Target, a bacterial nucleotidyltransferase: MARGEKLQRSFEDFKASFEKLNEAVSDTFRAQYKEEIIIEIVTKRFEYTYETLWKLLKELLLEEGVETATPLQCFKEAFKIGLVSQESEEIFPLIVKKRNEIVHIYSADKAYEIYLLIRNSFIPAITAVSKNLQKRIHIS

Starting design, a 90-residue minibinder: SSSSNMTVEELLERAEALREKVEEVRRRLRELGVPREEASDFFVAYRNVVRAAREGDVRNFRENVDFFKKQYEEALELLEEARRGRRRRR

Computed backbone of the complex, before any changes:
């Protein structure tokens, strides 16, 4: 009872945070604010999505008998069980790297570079994982 | 295509011109025994250039070419550091 419901709640938390991140990169949303504001919103919502995603993967992997301690381990194990595609294999280690770099962003150039990666690489990779998670976790 | 927009074909030709740099970095990393993930920003930058070209998104293409150029310079620094470190161990 508790494990299945806990996993479903974690999945809903991830979907909610990822929906907000996708909203922030939409044309409609981006038209409402200056680019520097969009960059801050997208970066923060990416941090939330990152947290909910790797926590969800940790719970899913534990149910499948795989213990993990770090986000990088979660993403590597997710690749082994088919949640992360071969096209995205190198993207998730880069996600971990850039998430850690966010704490140290003190220049507009660096903030823009990370924002560009989130928009062009990380969101598409997370979208693909989200679709695979939907299939694996679904309860009809 | 219209005179105001680059075509997907034209964008892909420009992306192809960058491939020589990608192959250079890949080869030198292998020669120096440096794991590919040390330069993942560079390789991902190229993939984003190609994707923007395929989508016909000229503005995003230009943004990603600029990012690629920055990552190429950082990849060259990585390779030089690795080459110097390798020499010191002898």
């Amino acid at each position: 009872m508790a494990r299945g419901e806990k996993l479903q709640r974690s999945f809903e938390d991830f979907k909610a945070s990822f929906e907000k991140l996708n909203e922030a990169v939409s044309d409609t949303f981006r038209a409402q604010y200056k680019e520097e504001i969009i960059i801050e919103i997208v970066t923060k919502r990416f941090e939330y999505t990152y947290e909910t995603l790797w926590k969800l993967l940790k719970e899913l992997l534990l149910e499948e008998g795989v213990e993990t301690a770090t986000p990088l381990q979660c993403f590597k194990e997710a690749f082994k069980i088919g949640l992360v595609s071969q096209e995205s294999e190198e993207i998730f280690p880069l996600i971990v790297k850039k998430r850690n770099e966010i704490v140290h962003i003190y220049s507009a150039d660096k903030a823009y570079e990370i924002y560009l990666l989130i928009r062009n690489s990380f969101i598409p990779a997370i979208t693909a994982v989200s679709k695979n998670l939907q299939k694996r976790i679904h309860i009809s | 295509s219209s005179s105001s927009n680059m075509t997907v074909e034209e964008l892909l030709e420009r992306a192809e011109a960058l491939r020589e740099k990608v192959e250079e970095v890949r080869r030198r990393l292998r020669e120096l025994g440096v794991p590919r993930e040390e330069a993942s920003d560079f390789f991902v930058a190229y993939r984003n250039v190609v994707r923007a070209a395929r989508e016909g998104d000229v503005r995003n293409f230009r943004e990603n070419v600029d990012f690629f150029k920055k990552q190429y310079e950082e990849a060259l620094e990585l390779l030089e550091e690795a080459r110097r470190g390798r020499r010191r161990r002898r």

The site was a helical surface of the target, where Ile91, Leu94, Leu116 and Leu117 lay among charged and polar residues. Binder helix 2 faced target residues from Glu87 to Lys98, along with Asn120 and Ser121, while helix 3 faced the stretch from Lys110 to Asn120. Binding was never measured; all structures and outcomes here came from computational prediction.

Each mutant was made from, and compared with, the best design so far, called the template. All substitutions were in the binder.

## Mutant 1

With arginine in place of Glu55, the predicted verdict for binding was essentially no change. Neither side chain at this helix 2 position held a steady contact with the target, which probably explained the tolerance of charge reversal. Binder Asn60 lost its hydrogen bond to target Arg119 at no evident cost. The starting design remained the template.

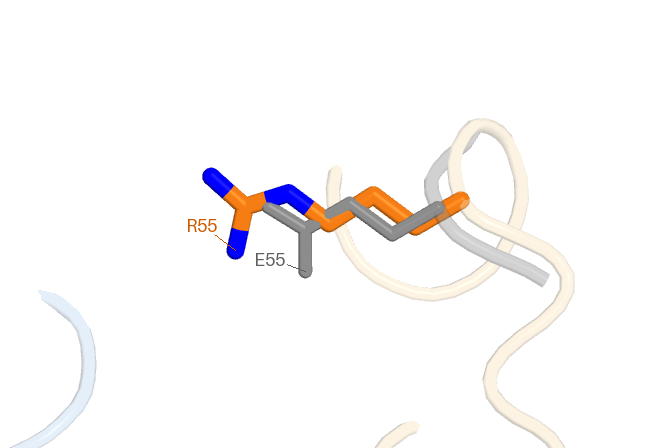
Arginine in place of Glu55, with no target residue near enough to draw; close-ups show old side chains in gray, new ones in orange and target residues in blue. Each close-up shows one of several predicted models, with close polar atoms joined by dashes; the text goes by what most predictions agree on, which may be fewer bonds.

## Mutant 2

The mutant with leucine in place of both Ser40 and Phe67 was expected to bind more strongly than the template. On helix 2, Ser40 had only grazed target Leu94, whereas Leu40 packed against target Glu90, as binder Arg36 now did too. On helix 3, Leu67 kept the phenylalanine's contacts with target Glu113 and Leu116 but not Leu117. The larger nonpolar side chain at 40 may have buried more surface, although the two effects could not be separated. This mutant became the template.

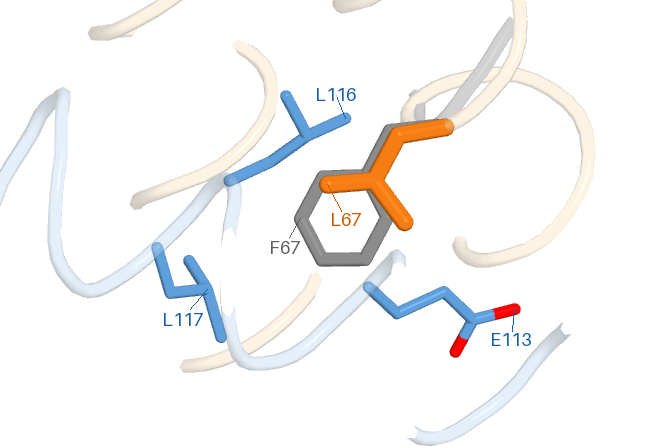
Leucine in place of Phe67, with target Glu113, Leu116 and Leu117.

## Mutant 3

Lysine in place of Arg51 left predicted binding about as it was. The helix 2 arginine had hydrogen-bonded to the backbone of target Asn120 and packed against Pro124. Lysine, also a long, flexible donor, kept the bond without the packing, suggesting that the bond mattered more. The substitution was not carried forward.

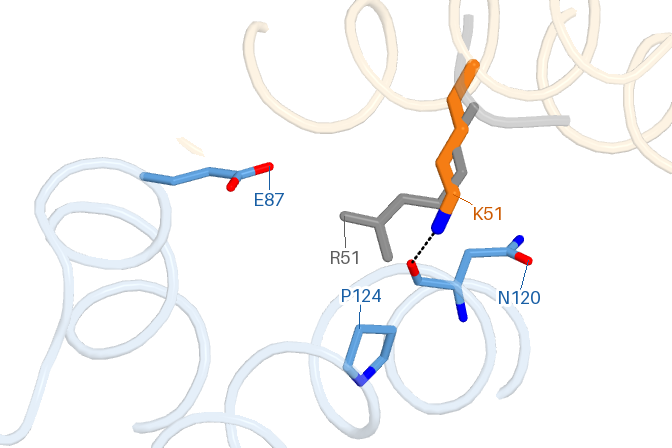
Lysine in place of Arg51, with target Glu87, Asn120 and Pro124.

## Mutant 4

With glutamate in place of Leu40 and alanine in place of Asn60, modelled binding trailed far behind that of the template. No reliable bound arrangement emerged, so new contacts could not be read. Glutamate may have been repelled by target Glu90, against which leucine had packed, and alanine could not reproduce the hydrogen bonds from Asn60, on helix 3, to target Arg119 and Asn120. Neither substitution was kept.

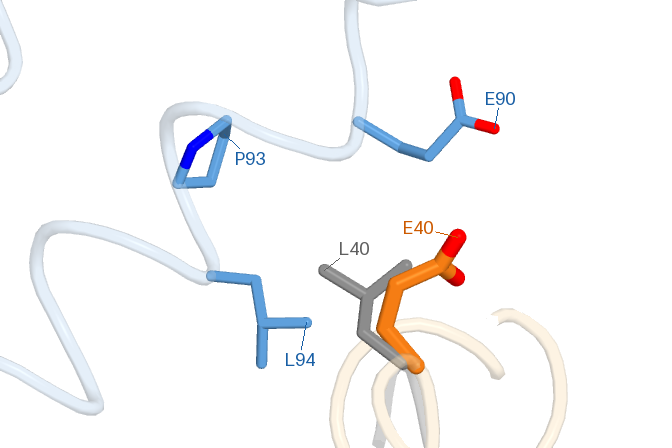
Glutamate in place of Leu40, with target Glu90, Pro93 and Leu94.

## Mutant 5

With glutamate in place of Arg26 and lysine in place of Arg51, computed binding moved neither up nor down appreciably. Position 26, on helix 1, had no lasting target contact with either charge. Lys51 again preserved the bond to the backbone of target Asn120 while giving up Pro124. The template was unchanged.

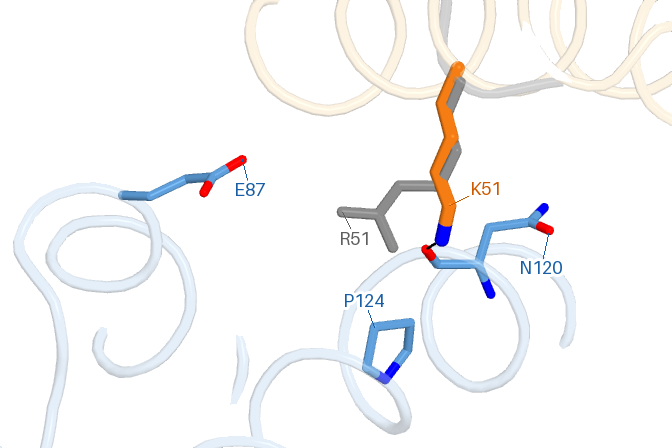
Lysine in place of Arg51 in the double mutant, with target Glu87, Asn120 and Pro124.

## Mutant 6

The mutant with proline in place of Glu38 was predicted to bind about as well as the template. The glutamate had only brushed target Lys97, and the proline formed a hydrogen bond to that residue through its backbone. Proline often disrupts helices, but may have been tolerated here because it lay near the start of helix 2. It was not adopted.

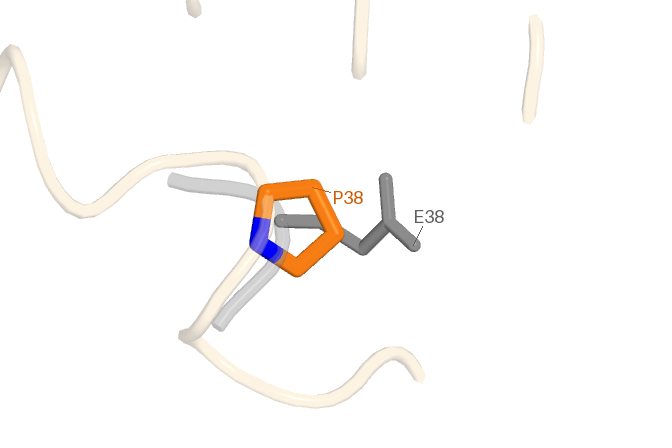
Proline in place of Glu38, with no target residue close enough to be drawn.

## Mutant 7

Aspartate in place of Arg47, together with alanine in place of Glu63, brought a predicted verdict of severe impairment. The binder could not be placed with confidence. Arg47, on helix 2, had donated a hydrogen bond to the backbone of target Glu87, a role unsuited to aspartate, particularly near acidic residues. Glu63, on helix 3, had formed a salt bridge with target Arg119, hydrogen-bonded to Tyr112 and packed against Leu116. Either loss could have been responsible, and the template stood.

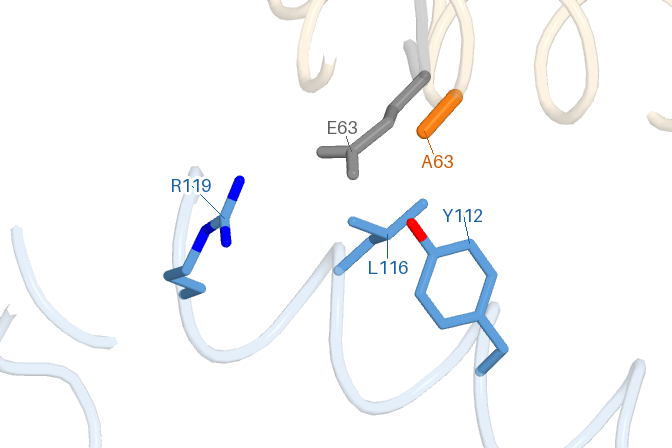
Alanine in place of Glu63, with target Tyr112, Leu116 and Arg119.

## Mutant 8

The mutant with aspartate in place of Glu38 and tyrosine in place of Arg51 was expected to bind far more weakly than the template. Asp38 lost only a marginal contact with target Lys97. Tyr51 packed against target Asn120 and Pro124 but lacked the backbone hydrogen bond that arginine and lysine had both made. Position 51 was thus the likelier cause, though tyrosine was not tested alone. Both substitutions were dropped.

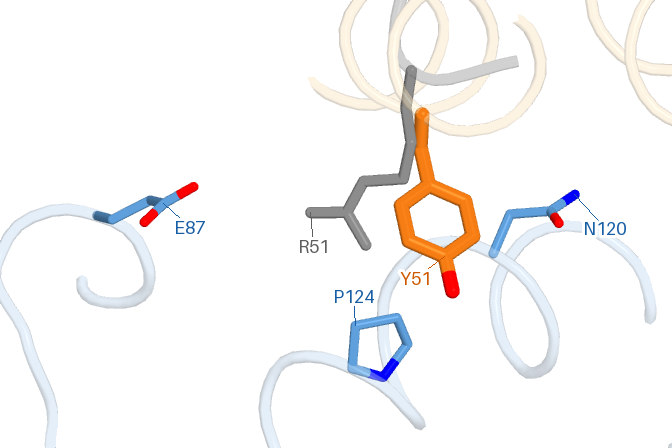
Tyrosine in place of Arg51, with target Glu87, Asn120 and Pro124.

## Mutant 9

Glutamine in place of Arg36 and isoleucine in place of Leu40 together weakened predicted binding. Ile40 still packed against target Glu90, but the shorter, neutral Gln36 lost both the salt bridge and the packing that this helix 2 arginine had made with it. A new salt bridge from binder Arg59 to target Glu35 apparently did not compensate. The template was retained.

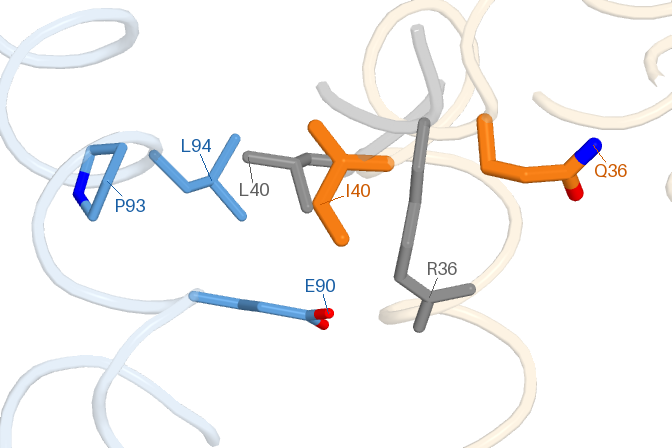
Isoleucine in place of Leu40 and glutamine in place of Arg36, with target Glu90, Pro93 and Leu94.

## Mutant 10

With tryptophan in place of Asp41 and threonine in place of Asn48, both on helix 2, modelled binding fell far short of the template's. Asp41 had formed salt bridges with target Lys97 and Lys98, whereas tryptophan scarcely reached Leu94. Thr48 preserved the asparagine's packing against target Asn120 and hydrogen bond to Ser121.

Elsewhere, binder Arg47 gained a salt bridge with target Glu90, but Val44 left target Ile91 and Arg51 lost its bond to the Asn120 backbone. The bulky ring or the branched threonine may have shifted the helix. Neither was kept.

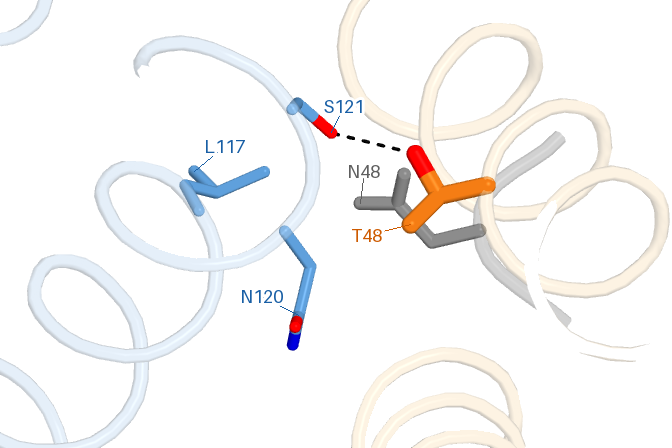
Threonine in place of Asn48, with target Leu117, Asn120 and Ser121.

## Mutant 11

With glutamine in place of Glu74, computed binding stayed roughly level. In the template, this helix 3 glutamate lay near the like charge of target Glu113, which the neutral glutamine only skimmed. Any repulsion relieved was presumably small, and the substitution was not adopted.

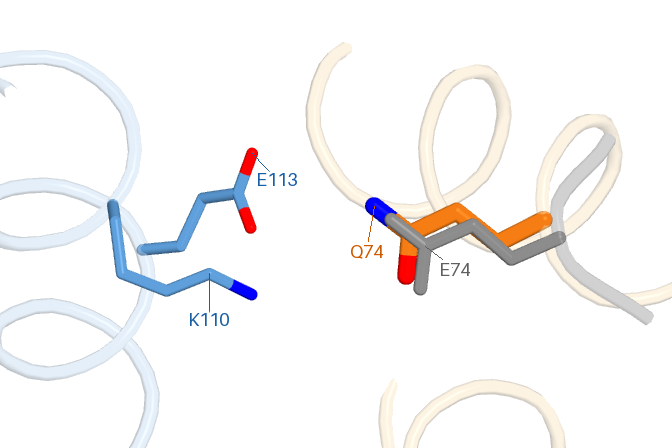
Glutamine in place of Glu74, with target Lys110 and Glu113.

## Mutant 12

The mutant with isoleucine in place of Glu63 was predicted to bind the target far worse. No dependable complex was obtained. Isoleucine offered nonpolar surface for target Leu116 and removed a like charge near target Glu35, but could not pair with Arg119 or hydrogen-bond to Tyr112. As a lone substitution it showed the importance of Glu63, probably through those polar interactions, and was consistent with the alanine in mutant 7. The template kept its glutamate.

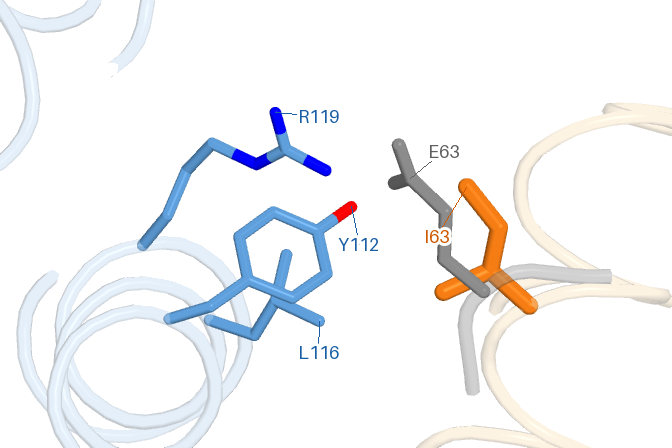
Isoleucine in place of Glu63, with target Tyr112, Leu116 and Arg119.

## Mutant 13

For tryptophan in place of Arg51 and phenylalanine in place of Leu67, the predicted verdict was impairment. Trp51 made no steady target contact, losing both the Asn120 backbone and Pro124. Phe67 regained target Leu117 alongside Glu113 and Leu116. The result fitted a need for a flexible donor at 51, but a cost from restoring phenylalanine could not be excluded. Neither substitution was carried forward.

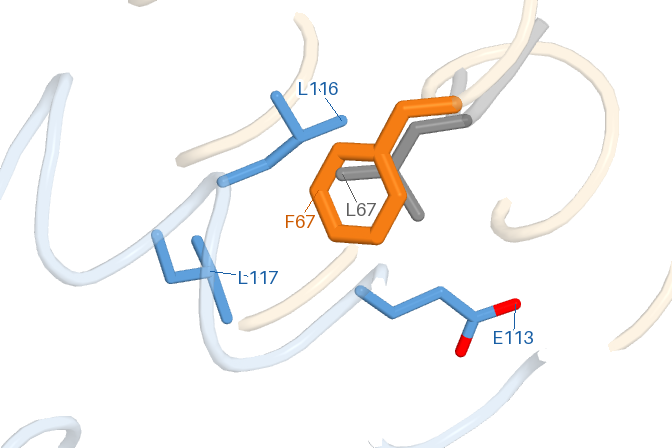
Phenylalanine in place of Leu67, with target Glu113, Leu116 and Leu117.

## Mutant 14

The mutant with leucine in place of Arg36 was expected to bind more weakly than the template. Like glutamine in mutant 9, leucine had no sustained contact with target Glu90, and this time no other substitution was present. Reaching that carboxylate appeared to require a long, positively charged side chain. Arg36 was retained.

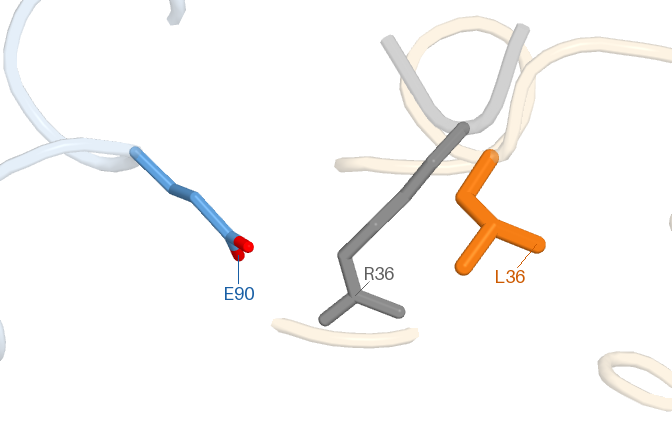
Leucine in place of Arg36, with target Glu90.

## Mutant 15

Proline in place of Asp41 and phenylalanine in place of Asn60 sharply weakened predicted binding. The position of the binder became too uncertain to assign contacts. Proline removed the charge facing target Lys97 and Lys98 and may have distorted helix 2, while phenylalanine put a bulky ring where asparagine had hydrogen-bonded to target Arg119 and Asn120. Their contributions were unresolved, and the template stood.

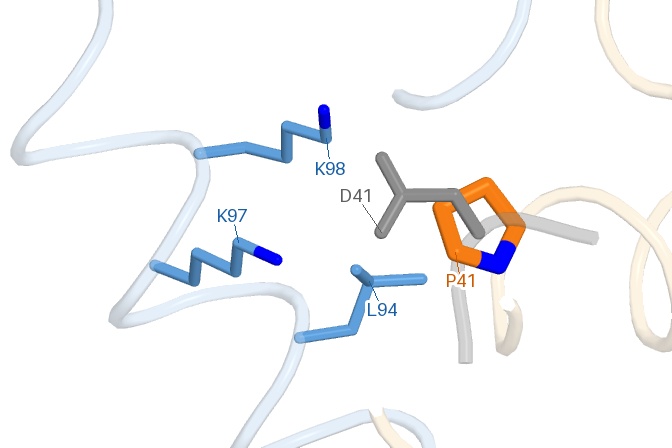
Proline in place of Asp41, with target Leu94, Lys97 and Lys98.

## Mutant 16

With aspartate in place of Glu74, modelled binding resembled that of the template. The shorter acid no longer lay close to target Glu113 and made only glancing contact with Lys110. Together with the glutamine result, this suggested a peripheral position where neither length nor charge counted for much. The template was unchanged.

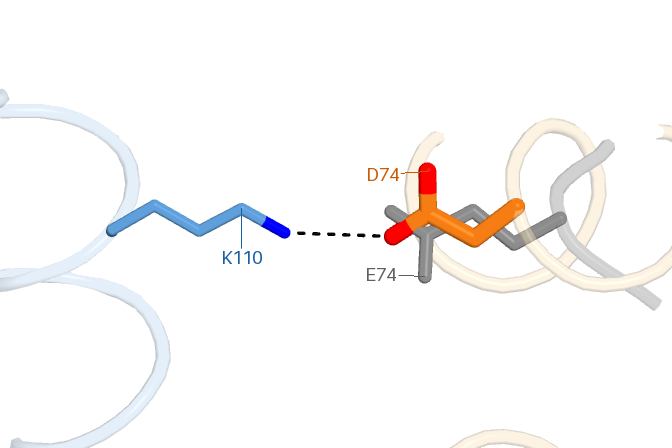
Aspartate in place of Glu74, with target Lys110.

## Mutant 17

With valine in place of Asp41, computed binding moved upward by a large margin. The aspartate had paired with target Lys97 and Lys98, but also lay near the like charge of Glu101. Valine gave up these interactions and packed against target Leu117. Binder Leu40 gained packing against target Leu94, and Arg47 a salt bridge with Glu90. Meanwhile, binder Val44 lost contact with target Ile91 and Leu94, and Arg36 stopped packing against Glu90 while keeping its salt bridge.

A compact nonpolar side chain probably seated helix 2 better against the target's leucines, avoiding the cost of partly burying a carboxylate. The earlier tryptophan may have been too large and proline too disruptive, although neither was tested alone. This mutant became the template.

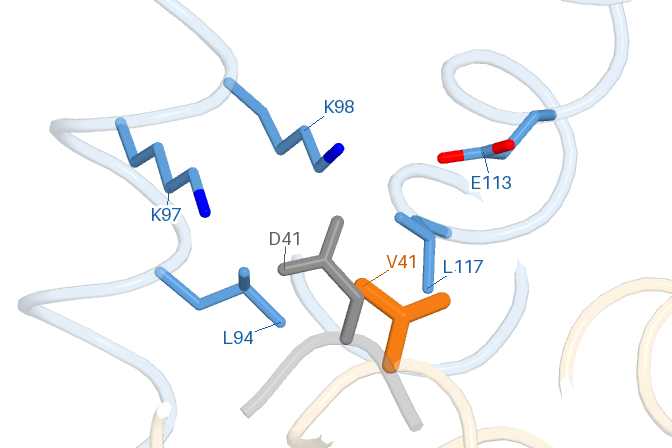
Valine in place of Asp41, with target Leu94, Lys97, Lys98, Glu113 and Leu117.

## Mutant 18

The mutant with histidine in place of Leu40 and aspartate in place of Asn60 was predicted to bind far worse than the template. No trustworthy binding geometry was found. The polar histidine ring may have fitted poorly where leucine had packed against target Glu90 and Leu94. Aspartate matched asparagine in size but lacked its hydrogen-bond donor, which may have mattered beside target Asn120. Neither substitution was kept.

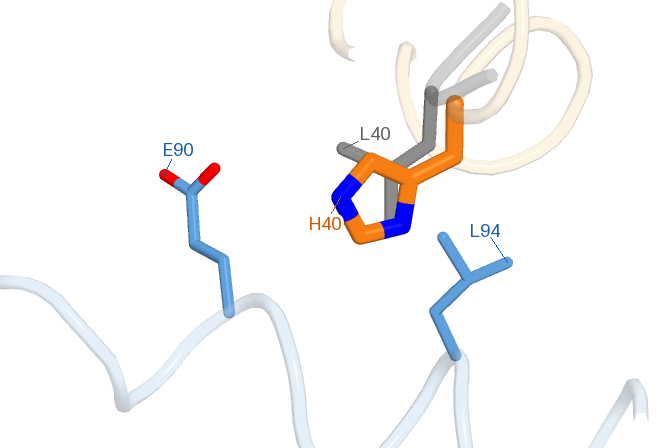
Histidine in place of Leu40, with target Glu90 and Leu94.

## Mutant 19

With alanine in place of Asn48 and lysine in place of Arg51, the predicted verdict was severe impairment. Ala48 was left with only slight contact with target Asn120 and Ser121, having lost the asparagine's packing and hydrogen bond. Lys51 now missed the Asn120 backbone and merely grazed Pro124. Renewed packing of binder Val44 against target Ile91 and Leu94 did not offset these losses. Lysine had been tolerated on the previous template, which pointed to the alanine without proving it responsible. The template was retained.

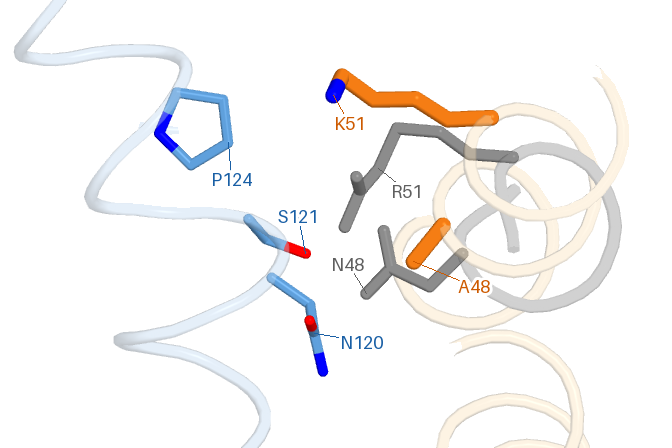
Alanine in place of Asn48 and lysine in place of Arg51, with target Asn120, Ser121 and Pro124.

## Final design and preferences of the site

Mutant 17 was the best design overall, carrying leucine in place of Ser40, valine in place of Asp41 and leucine in place of Phe67. Its interface was modelled with confidence, and it was predicted to bind far better than the starting design.

Final sequence: SSSSNMTVEELLERAEALREKVEEVRRRLRELGVPREEALVFFVAYRNVVRAAREGDVRNFRENVDLFKKQYEEALELLEEARRGRRRRR

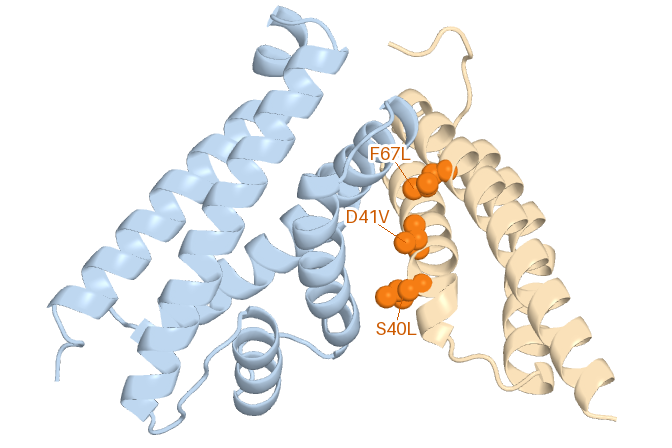
The final complex, with the target in pale blue, the binder in pale orange and side chains differing from the start as orange spheres.

The predictions favored aliphatic side chains of modest size against the target's leucines: binder Leu40 at Leu94, Val41 at Leu117 and Leu67 at Leu116. Only the valine's benefit was isolated, and it outweighed the salt bridges it replaced.

Around this patch, the predictions favored matched polar partners. Single substitutions supported an acid at binder position 63, facing target Arg119 and Tyr112, and a long basic residue at 36, facing Glu90. Paired substitutions gave less direct support to binder Arg47 at target Glu90, Asn48 at Asn120 and Ser121, Asn60 at Arg119 and Asn120, and a flexible donor at 51, most safely arginine, for the Asn120 backbone.

Binder positions 26, 38, 55 and 74 offered no gain with the residues tried. The clearest changes to avoid were nonpolar replacements of Glu63 or Arg36. With less certainty, the predictions also disfavored glutamate or histidine at 40, tryptophan or proline at 41, an acid at 47, aromatic rings at 51, and the loss of either interface asparagine.